Researcher: The target is a Vibrio protein of the murein L,D-transpeptidase catalytic domain family, possibly just one domain of it. The site is a short stretch of helix and several nearby loops, and the binder is a 69-residue minibinder.

The target sequence: MEKGYKGKITIAIKALVFLLLVSSKSYAQQTSLPLSVVEGLKEHSKLKSDLKNDYIGVVDYSKLSTEPRFYLVDVANKTIQFQVLVSHAENTGYARATEFSNVINSKKSTYGRFRTGELYIGKNGLSLRIDGLDKGINDNVRRRLIVIHAAHYVSEDYVEANVILGRSEGCFAIPYSNHKTILEKLSDGRFFFVYVPQKFKLNK

The starting binder: SEDARRVAELYRSIRQVARFPRNQRSGNKAMEELQGTVDEAKRDPSKMPKVISALEELLEVLELREARA

Predicted starting complex, target first:
């Protein structure tokens, strides 16, 4: 008698877990946006600062460096205008970004919420300055000279030749294709969000 | 050691995937790039977990490229 009840309960629990997992997949599919973009839009909406609200940028570090994981998002329409490759830093990982730091000279990427600043022409060409909004996590990026810029080591041709994407010392490097449009649309007081899975976040 | 066994297993798996025409040159180049890192980890065992992770990631990317071919 008791074994029969325990077995039926175990079957019911497994059935319930399966239904919850199936429902979660169906719900995510209905949104049509990647979870990283949804989180970026949510974090953008929480900020009542002087951020402009037409475009945001999102990096999804849950994806391999060989997958397009940088998004330019039209906020009003909730649509992705560009989805391109983006680097991570040498000491952050090989094909996956898993180790992050706010430390100067760590050669590790950082993550979280950023405000964009000005465009300028530097050693890497057209570059977009950013400021971190998450104290202790990313608030050294200006001091670290971490910017968004294009680089030749961020391309499908580079991946074909080298298996993985090129890595930076901390900057967010994107392909040259459309880089001027992307950087101009993100410049001057806009939101930039770098998503990482919870398991890779720095402890608070 | 267990780490040495894992590295040998990863090398064997990578070489097998890289034998296909699409993966052959890229796989060999990627293995050459990692060889210095593997050699460094032999001298400093604390670096071995990162080397194993890098080899696992290389294998994953090569397998995905082969699946798309």
């Amino acid at each position: 008698m008791e074994k029969g009840y325990k077995g039926k309960i175990t079957i019911a629990i497994k059935a319930l877990v399966f239904l919850l997992l199936v429902s979660s997949k169906s719900y995510a599919q209905q949104t049509s946006l990647p979870l990283s973009v949804v989180e970026g839009l949510k974090e953008h909406s929480k900020l009542k600062s002087d951020l402009k609200n037409d475009y945001i940028g999102v990096v999804d570090y849950s994806k391999l460096s060989t997958e397009p994981r940088f998004y330019l998002v039209d906020v009003a329409n909730k649509t992705i205008q560009f989805q391109v490759l983006v680097s991570h830093a040498e000491n952050t990982g090989y094909a996956r970004a898993t180790e992050f730091s706010n430390v100067i000279n760590s050669k590790k990427s950082t993550y979280g919420r950023f405000r964009t600043g000005e465009l300028y022409i530097g050693k890497n060409g057209l570059s977009l300055r950013i400021d971190g909004l998450d104290k202790g996590i990313n608030d050294n990026v200006r001091r670290r000279l971490i910017v968004i810029h294009a680089a030749h080591y961020v391309s499908e041709d580079y991946v074909e030749a080298n298996v993985i994407l090129g890595r930076s010392e901390g900057c967010f490097a994107i392909p040259y294709s459309n880089h001027k449009t992307i950087l101009e649309k993100l410049s001057d007081g806009r939101f930039f969000f770098v998503y990482v899975p919870q398991k890779f976040k720095l402890n608070k | 050691s267990e780490d040495a066994r894992r590295v040998a297993e990863l090398y064997r798996s990578i070489r097998q995937v890289a034998r296909f025409p699409r993966n052959q040159r890229s796989g060999n180049k990627a293995m050459e790039e990692l060889q210095g890192t593997v050699d460094e980890a032999k001298r400093d065992p604390s670096k071995m977990p990162k080397v194993i992770s890098a080899l696992e990631e290389l294998l994953e990317v090569l397998e995905l490229r082969e699946a798309r071919a």

Modeller: All structures and outcomes here come from prediction, not measurement, so real binding may differ. The target's helix contributes Val159 to Asn162, and its loops include Leu64, Tyr94, Ala95, Arg96, Glu99 and Val163. Each candidate makes replacements in the best binder so far, the reference.

Researcher: Take Ala54Val with Leu62Val. Both sit in the binder's third helix, against the target's Tyr94 and Val163 respectively. Does binding go down?

Modeller: No, it is predicted to stay about level, and the reference stands. Val54 still meets Tyr94, but the shorter Val62 only grazes Val163. The binder shifts, and a new salt bridge from its Glu33 to target Arg167 may offset lost contacts.

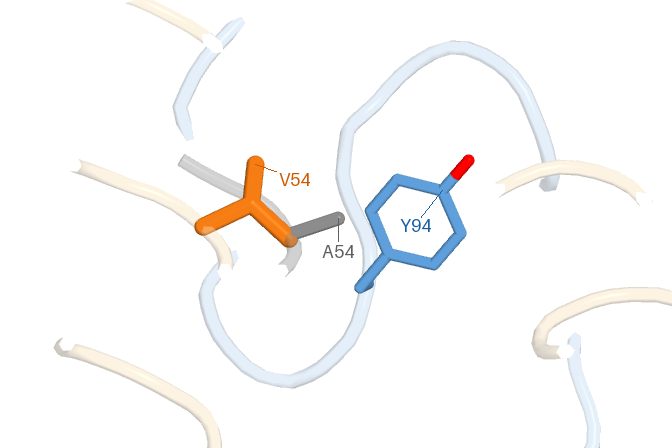
Ala54Val beside target Tyr94, with the old side chain gray, the new one orange and target residues blue. Throughout, dashed lines are the polar contacts of just the one model drawn; the discussion ignores those that don't recur across predictions.

Researcher: In the second helix, Leu34 rests on target Tyr94; in the third, Lys50 pairs with target Glu99. Do Leu34Ile and Lys50Tyr hurt binding?

Modeller: Yes, predicted binding suffers badly, with no reliable placement of the binder. Tyrosine cannot form the salt bridge and isoleucine changes the shape offered to Tyr94, so either could be responsible.

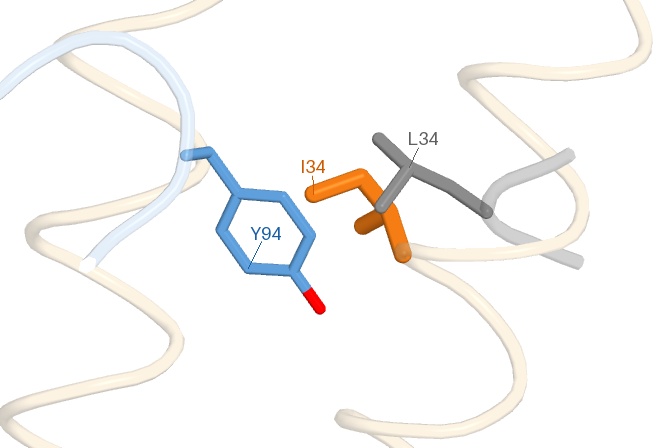
Leu34Ile beside target Tyr94.

Researcher: Second-helix Ser26 hydrogen-bonds to the backbone of target Glu160, and Lys29 to target Asn162. Are Ser26Glu and Lys29Tyr favourable or unfavourable?

Modeller: Strongly unfavourable in the prediction, and the binding position becomes uncertain. The new glutamate may be repelled by Glu160, while tyrosine may be an awkward substitute for flexible lysine.

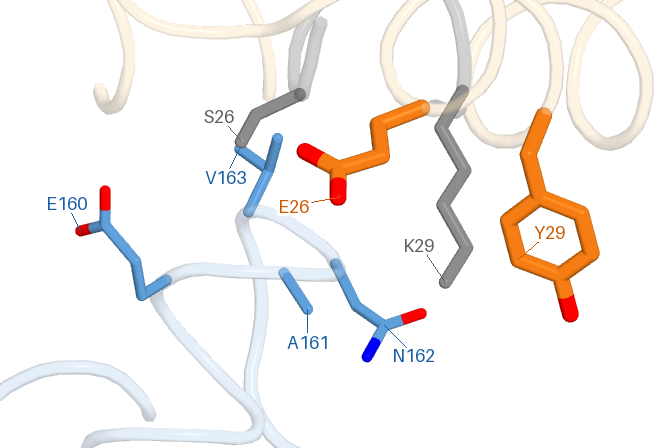
Ser26Glu and Lys29Tyr laid onto the earlier pose, near target Glu160 to Val163.

Researcher: In the third helix, Glu57 lies against target Ala95 and Arg96, hydrogen-bonding to their backbone, and Leu58 touches target Val163. Do Glu57Ala and Leu58Ile make a weaker or stronger partner?

Modeller: Much stronger, the prediction suggests, and this becomes the reference. Both new side chains make only faint contact, but the binder settles differently: its Phe20, Ala30 and Glu33 now lean on target Val163, Ile164 and Tyr94 respectively. That rearrangement may explain the gain.

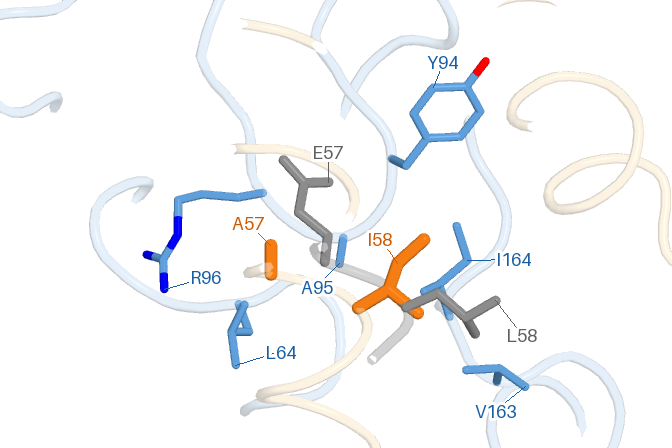
Glu57Ala and Leu58Ile near target Tyr94, Ala95, Arg96 and Val163.

Researcher: Ser26 and its neighbour Gly27 have no lasting target contact in this reference. Where does the Ser26Ala, Gly27Ala candidate land?

Modeller: Far below the reference, as modelled. The alanines brush target Val163, and the binder moves, losing the packing that Phe20, Ala30 and Glu33 just gained. Even small methyl groups may be incompatible with that arrangement.

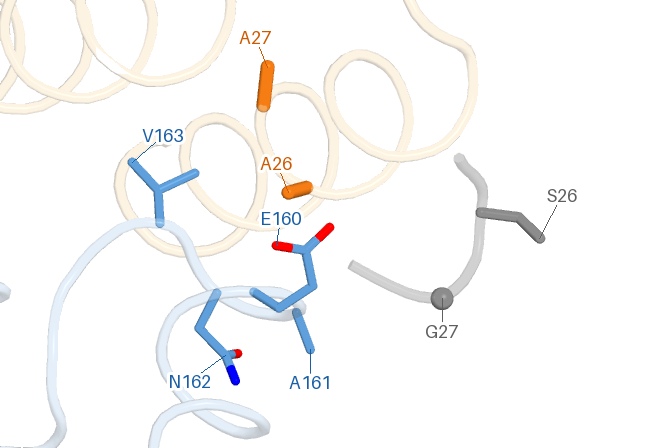
Ser26Ala and Gly27Ala near target Glu160 to Val163, with the old binder laid onto the new pose.

Researcher: Third-helix Glu60 touches target Leu64 and pairs with target Arg96, while Leu62 meets target Val163. Does binding drop with Glu60Asp and Leu62Met?

Modeller: Yes, it is expected to drop steeply, and no dependable complex emerges. Aspartate keeps the charge but shortens the reach, and methionine is floppier than leucine. Either might loosen the fit.

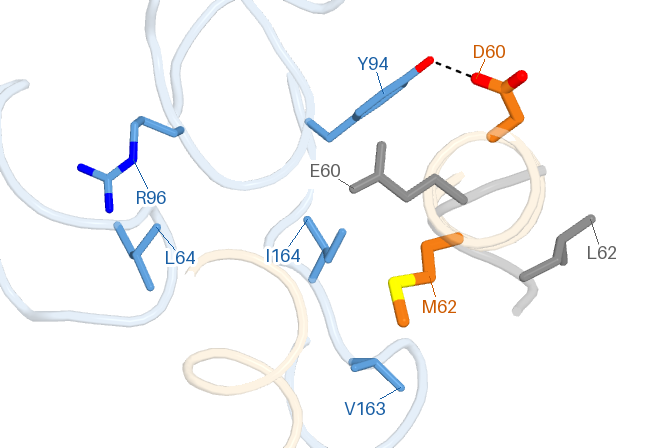
Glu60Asp and Leu62Met near target Leu64, Arg96 and Val163.

Researcher: Second-helix Asn28 hydrogen-bonds to the backbone of target Asn162. The binder's own Leu64, in the third helix, skims the target's Leu64 and Glu67. Are Asn28Phe and Leu64Tyr harmful?

Modeller: Yes, severely, according to the prediction. Phe28 reaches target Val163 but cannot make the hydrogen bond, and Tyr64 finds no consistent partner. The added hydrophobic contact seems not to repay those losses.

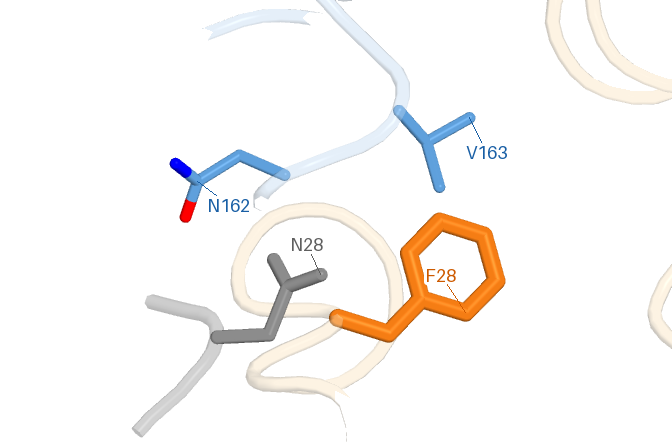
Asn28Phe beside target Asn162 and Val163.

Researcher: Phe20, in a binder loop, covers target Val163, and Glu60 contacts target Leu64 and Arg96. Are Phe20Leu and Glu60Lys favourable?

Modeller: They are predicted to be very unfavourable, leaving the binder without a credible position. Lysine would put positive charge beside Arg96, and leucine offers Val163 less surface than the ring does.

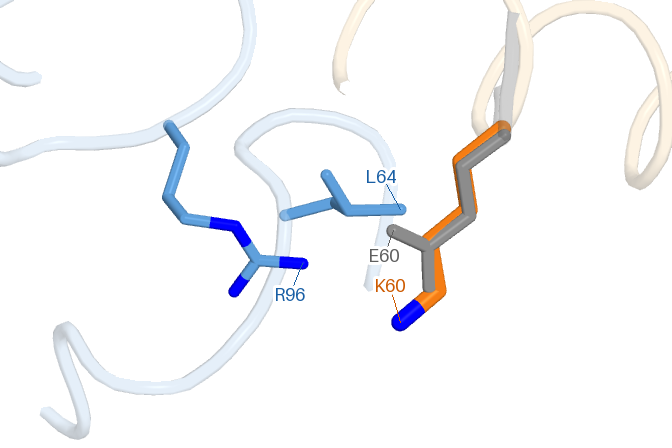
Glu60Lys laid onto the earlier pose, near target Leu64 and Arg96.

Researcher: Binder Leu64 lightly touches target Leu64 and Glu67, and the adjacent Arg65 hydrogen-bonds to the backbone of target Glu160. Is the Leu64Lys, Arg65Met candidate weaker or stronger?

Modeller: Weaker, the prediction indicates. Lys64 gains a salt bridge to Glu67, and binder Arg22 one to Glu160. But Met65 cannot donate that hydrogen bond and binder Phe20 leaves target Val163, which may outweigh the gains.

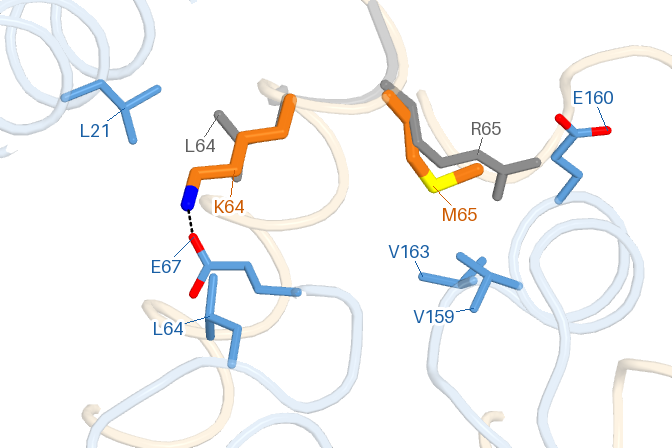
Arg65Met and Leu64Lys near target Glu67, Val159 and Glu160, with the old binder laid onto the new pose.

Researcher: Lys29 currently has no settled partner, and Ala57 just grazes target Leu64, Ala95 and Arg96. Where do Lys29Arg and Ala57Asp land?

Modeller: About on par in the prediction, so the reference stays. Arg29 pairs with target Glu90, and Asp57 pairs with Arg96 while touching Leu64. Exposed salt bridges often gain little, since the charges must shed water to form them.

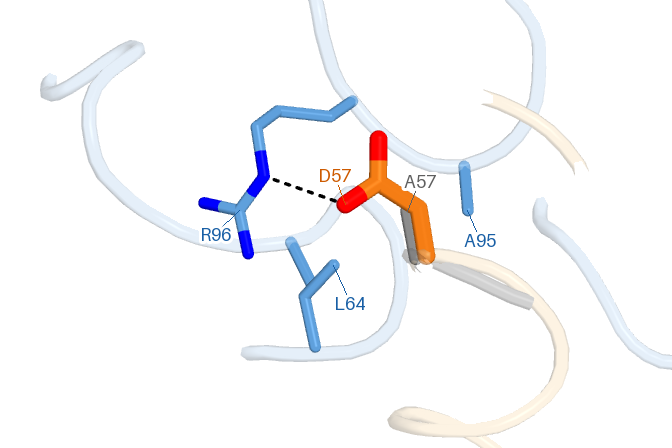
Ala57Asp near target Leu64, Ala95 and Arg96.

Researcher: Second-helix Ala30 nestles against target Ile164, and Ala57 has those same light contacts. Does binding fall with Ala30Gly and Ala57Gly?

Modeller: Yes, computed binding falls sharply. Gly30 loses Ile164 and scarcely reaches target Tyr94, while Gly57 stays marginal. Glycine also tends to destabilise helices, which could add to the cost.

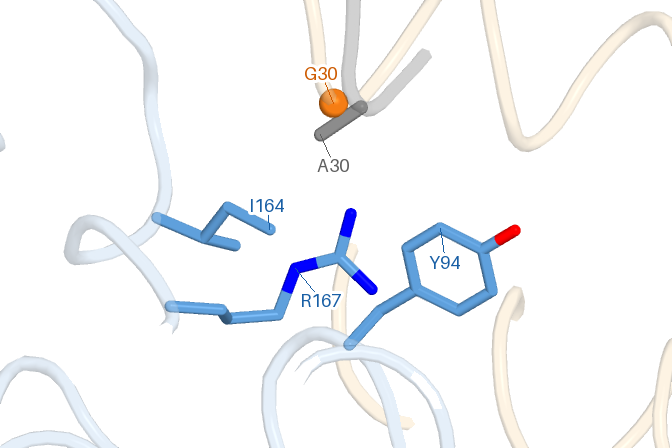
Ala30Gly near target Tyr94, Ile164 and Arg167.

Researcher: Phe20 sits on target Val163. Second-helix Glu33 lies against target Tyr94, with a backbone hydrogen bond, and pairs with target Arg167. Do Phe20Met and Glu33Arg hurt?

Modeller: Yes, binding is expected to suffer. Met20 loses contact with the target. Arg33 keeps touching Tyr94 and pairs with target Glu90, but likely meets repulsion from Arg167.

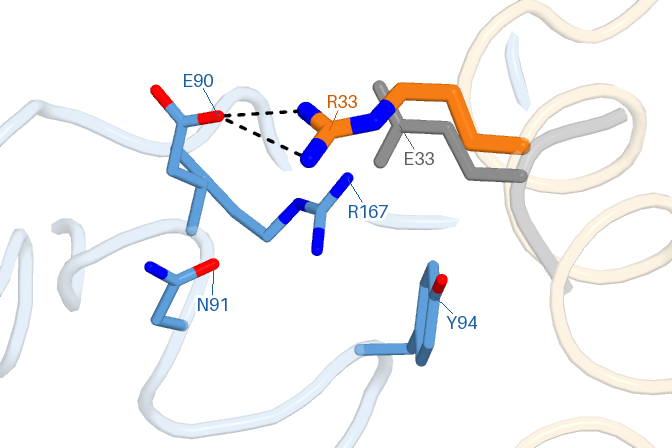
Glu33Arg among target Glu90, Tyr94 and Arg167.

Researcher: Ile58 lightly contacts target Tyr94, Ala95, Val163 and Ile164, and Arg65 bonds to the backbone of target Glu160. Are Ile58Lys and Arg65Glu favourable or unfavourable?

Modeller: Highly unfavourable, as computed, with no trustworthy binding arrangement. Lysine would bring charge into a hydrophobic patch, and glutamate would replace a hydrogen-bond donor with an acid facing Glu160.

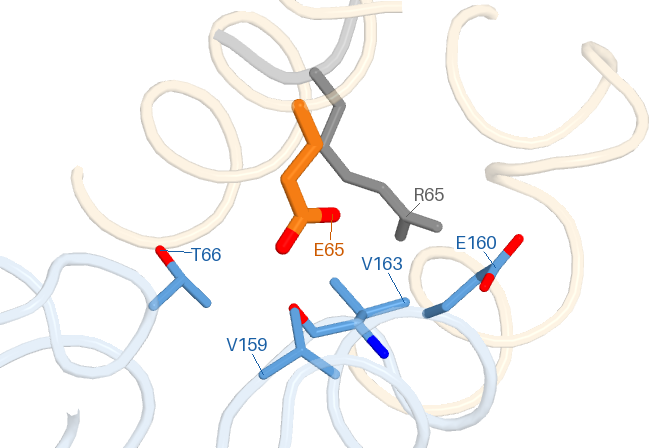
Arg65Glu laid onto the earlier pose, near target Val159, Glu160 and Val163.

Researcher: Asn28 bonds to the backbone of target Asn162, and Leu62 meets target Val163. Do Asn28Ala and Leu62Gly give a weaker or stronger partner?

Modeller: A far weaker one is predicted, and its placement is unresolved. Alanine cannot make that bond, and glycine removes the hydrophobic side chain entirely; both could matter.

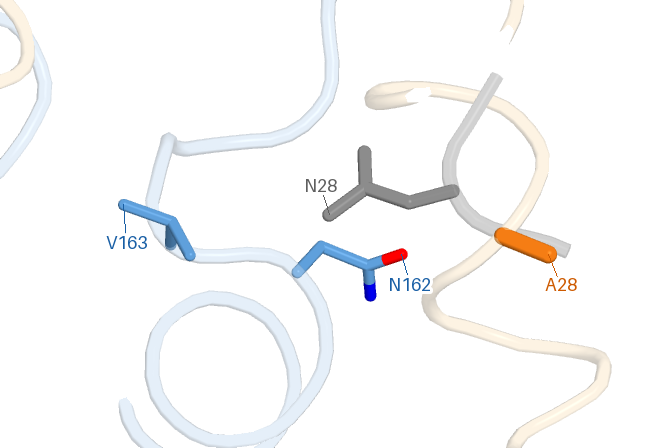
Asn28Ala beside target Asn162 and Val163.

Researcher: Ala30 touches target Ile164, and binder Leu64 skims target Leu64 and Glu67. Where do Ala30Phe and Leu64Glu land?

Modeller: Below the reference in the prediction. Phe30 spans target Tyr94 and Ile164, and binder Thr37 and Ile58 also press on Tyr94, yet Glu64 loses contact. Repulsion from Glu67 is possible, but the contacts don't settle the cause.

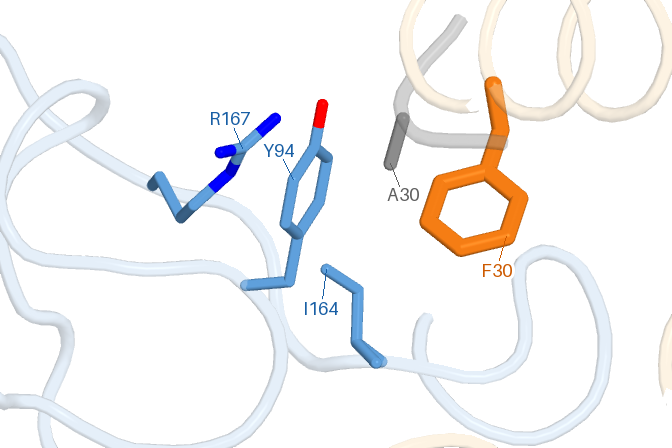
Ala30Phe near target Tyr94, Ile164 and Arg167.

Researcher: Ser26 has no regular target contact, and Ala57 brushes target Leu64, Ala95 and Arg96. Does binding go down with Ser26Ala and Ala57Glu?

Modeller: No, it is predicted to go up, making this the reference. The restored Glu57 lies along Ala95 and Arg96 and bonds to the Ala95 backbone, while Ala26 grazes the target's helix. The binder moves, giving up the Phe20 contact, and its Arg22, Lys29 and Ala30 engage target Glu160, Asn162 and Val163 respectively. Glutamate seems to suit this arrangement.

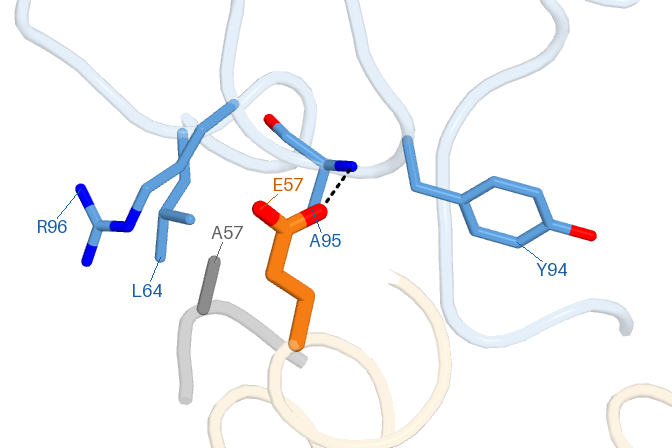
Ala57Glu near target Leu64, Tyr94, Ala95 and Arg96.

Researcher: Second-helix Arg22 now pairs with target Glu160, and binder Leu64 grazes target Leu64. Do Arg22Ile and Leu64Asn hurt binding?

Modeller: Yes, predicted binding suffers greatly. Asn64 still grazes Leu64, but Ile22 has no partner. The binder slides, and its Lys29, Ala30 and Glu57 lose their hold on target Asn162, Val163 and Ala95. The salt bridge may have been anchoring it.

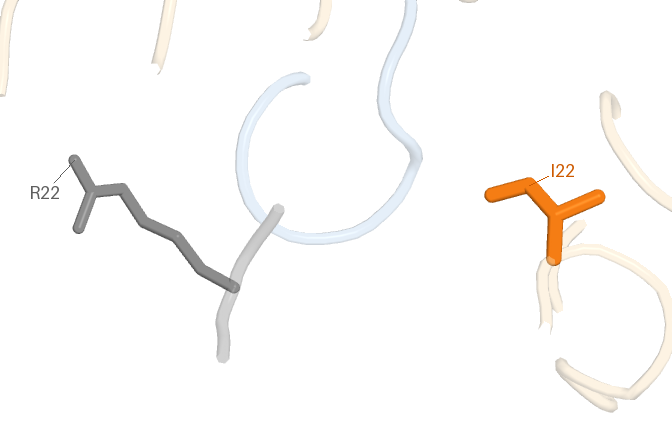
Arg22Ile, with the old binder laid onto the new pose and no target residue close enough to draw.

Researcher: Gly27 just reaches target Val163, and Ile58 sits against target Tyr94 and Val163. Are Gly27Ala and Ile58Leu favourable or unfavourable?

Modeller: Favourable, by prediction, and this becomes the reference. Both positions keep their contacts, while binder Val61 moves from target Thr66 to target Leu64. Alanine and leucine suit helices better than glycine and isoleucine, which may help.

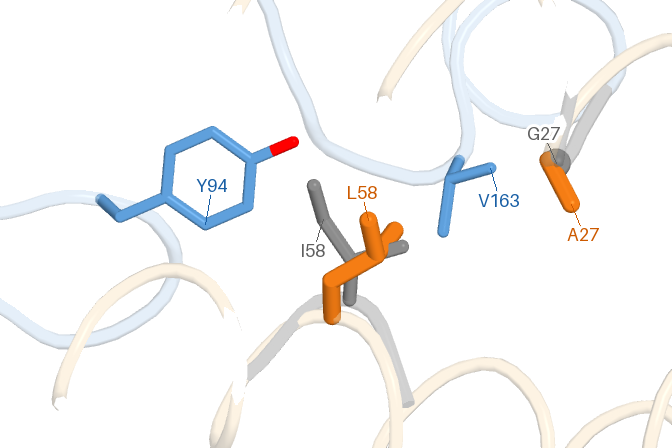
Ile58Leu and Gly27Ala near target Tyr94 and Val163.

Researcher: Which design is best overall?

Modeller: That one, which is predicted to bind far better than the start: SEDARRVAELYRSIRQVARFPRNQRAANKAMEELQGTVDEAKRDPSKMPKVISALEELLEVLELREARA

With Glu57 and Leu58 restored, only Ser26Ala and Gly27Ala remain. That same pair is strongly unfavourable in the predictions alongside Ala57 and Ile58, so its value depends on context.

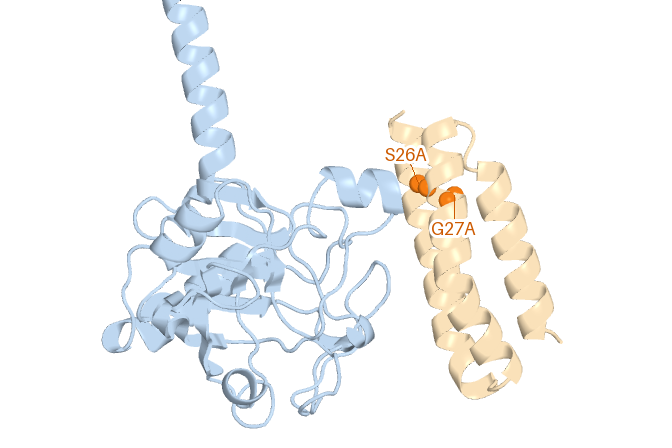
The final complex, target pale blue and binder pale orange, with side chains that differ from the start as orange spheres.

Researcher: What does this target want from a binder?

Modeller: The predictions favour a hydrophobic centre: binder Ala30, Leu34, Ala54, Leu58, Val61 and Leu62 covering target Tyr94, Val163 and Leu64, with alanines at binder positions 26 and 27. Around it, they favour binder Arg22 and Arg65 at target Glu160, Lys29 at target Asn162, and Lys50 at target Glu99. Long acidic side chains, binder Glu57 and Glu60, suit the target's Ala95 backbone and Arg96.

They disfavour like charges facing Glu160 or Arg96, charge in the hydrophobic centre, glycine at helical contacts, and trading hydrogen bonds for bulk. Because replacements come in pairs, these preferences remain inferences for any single position.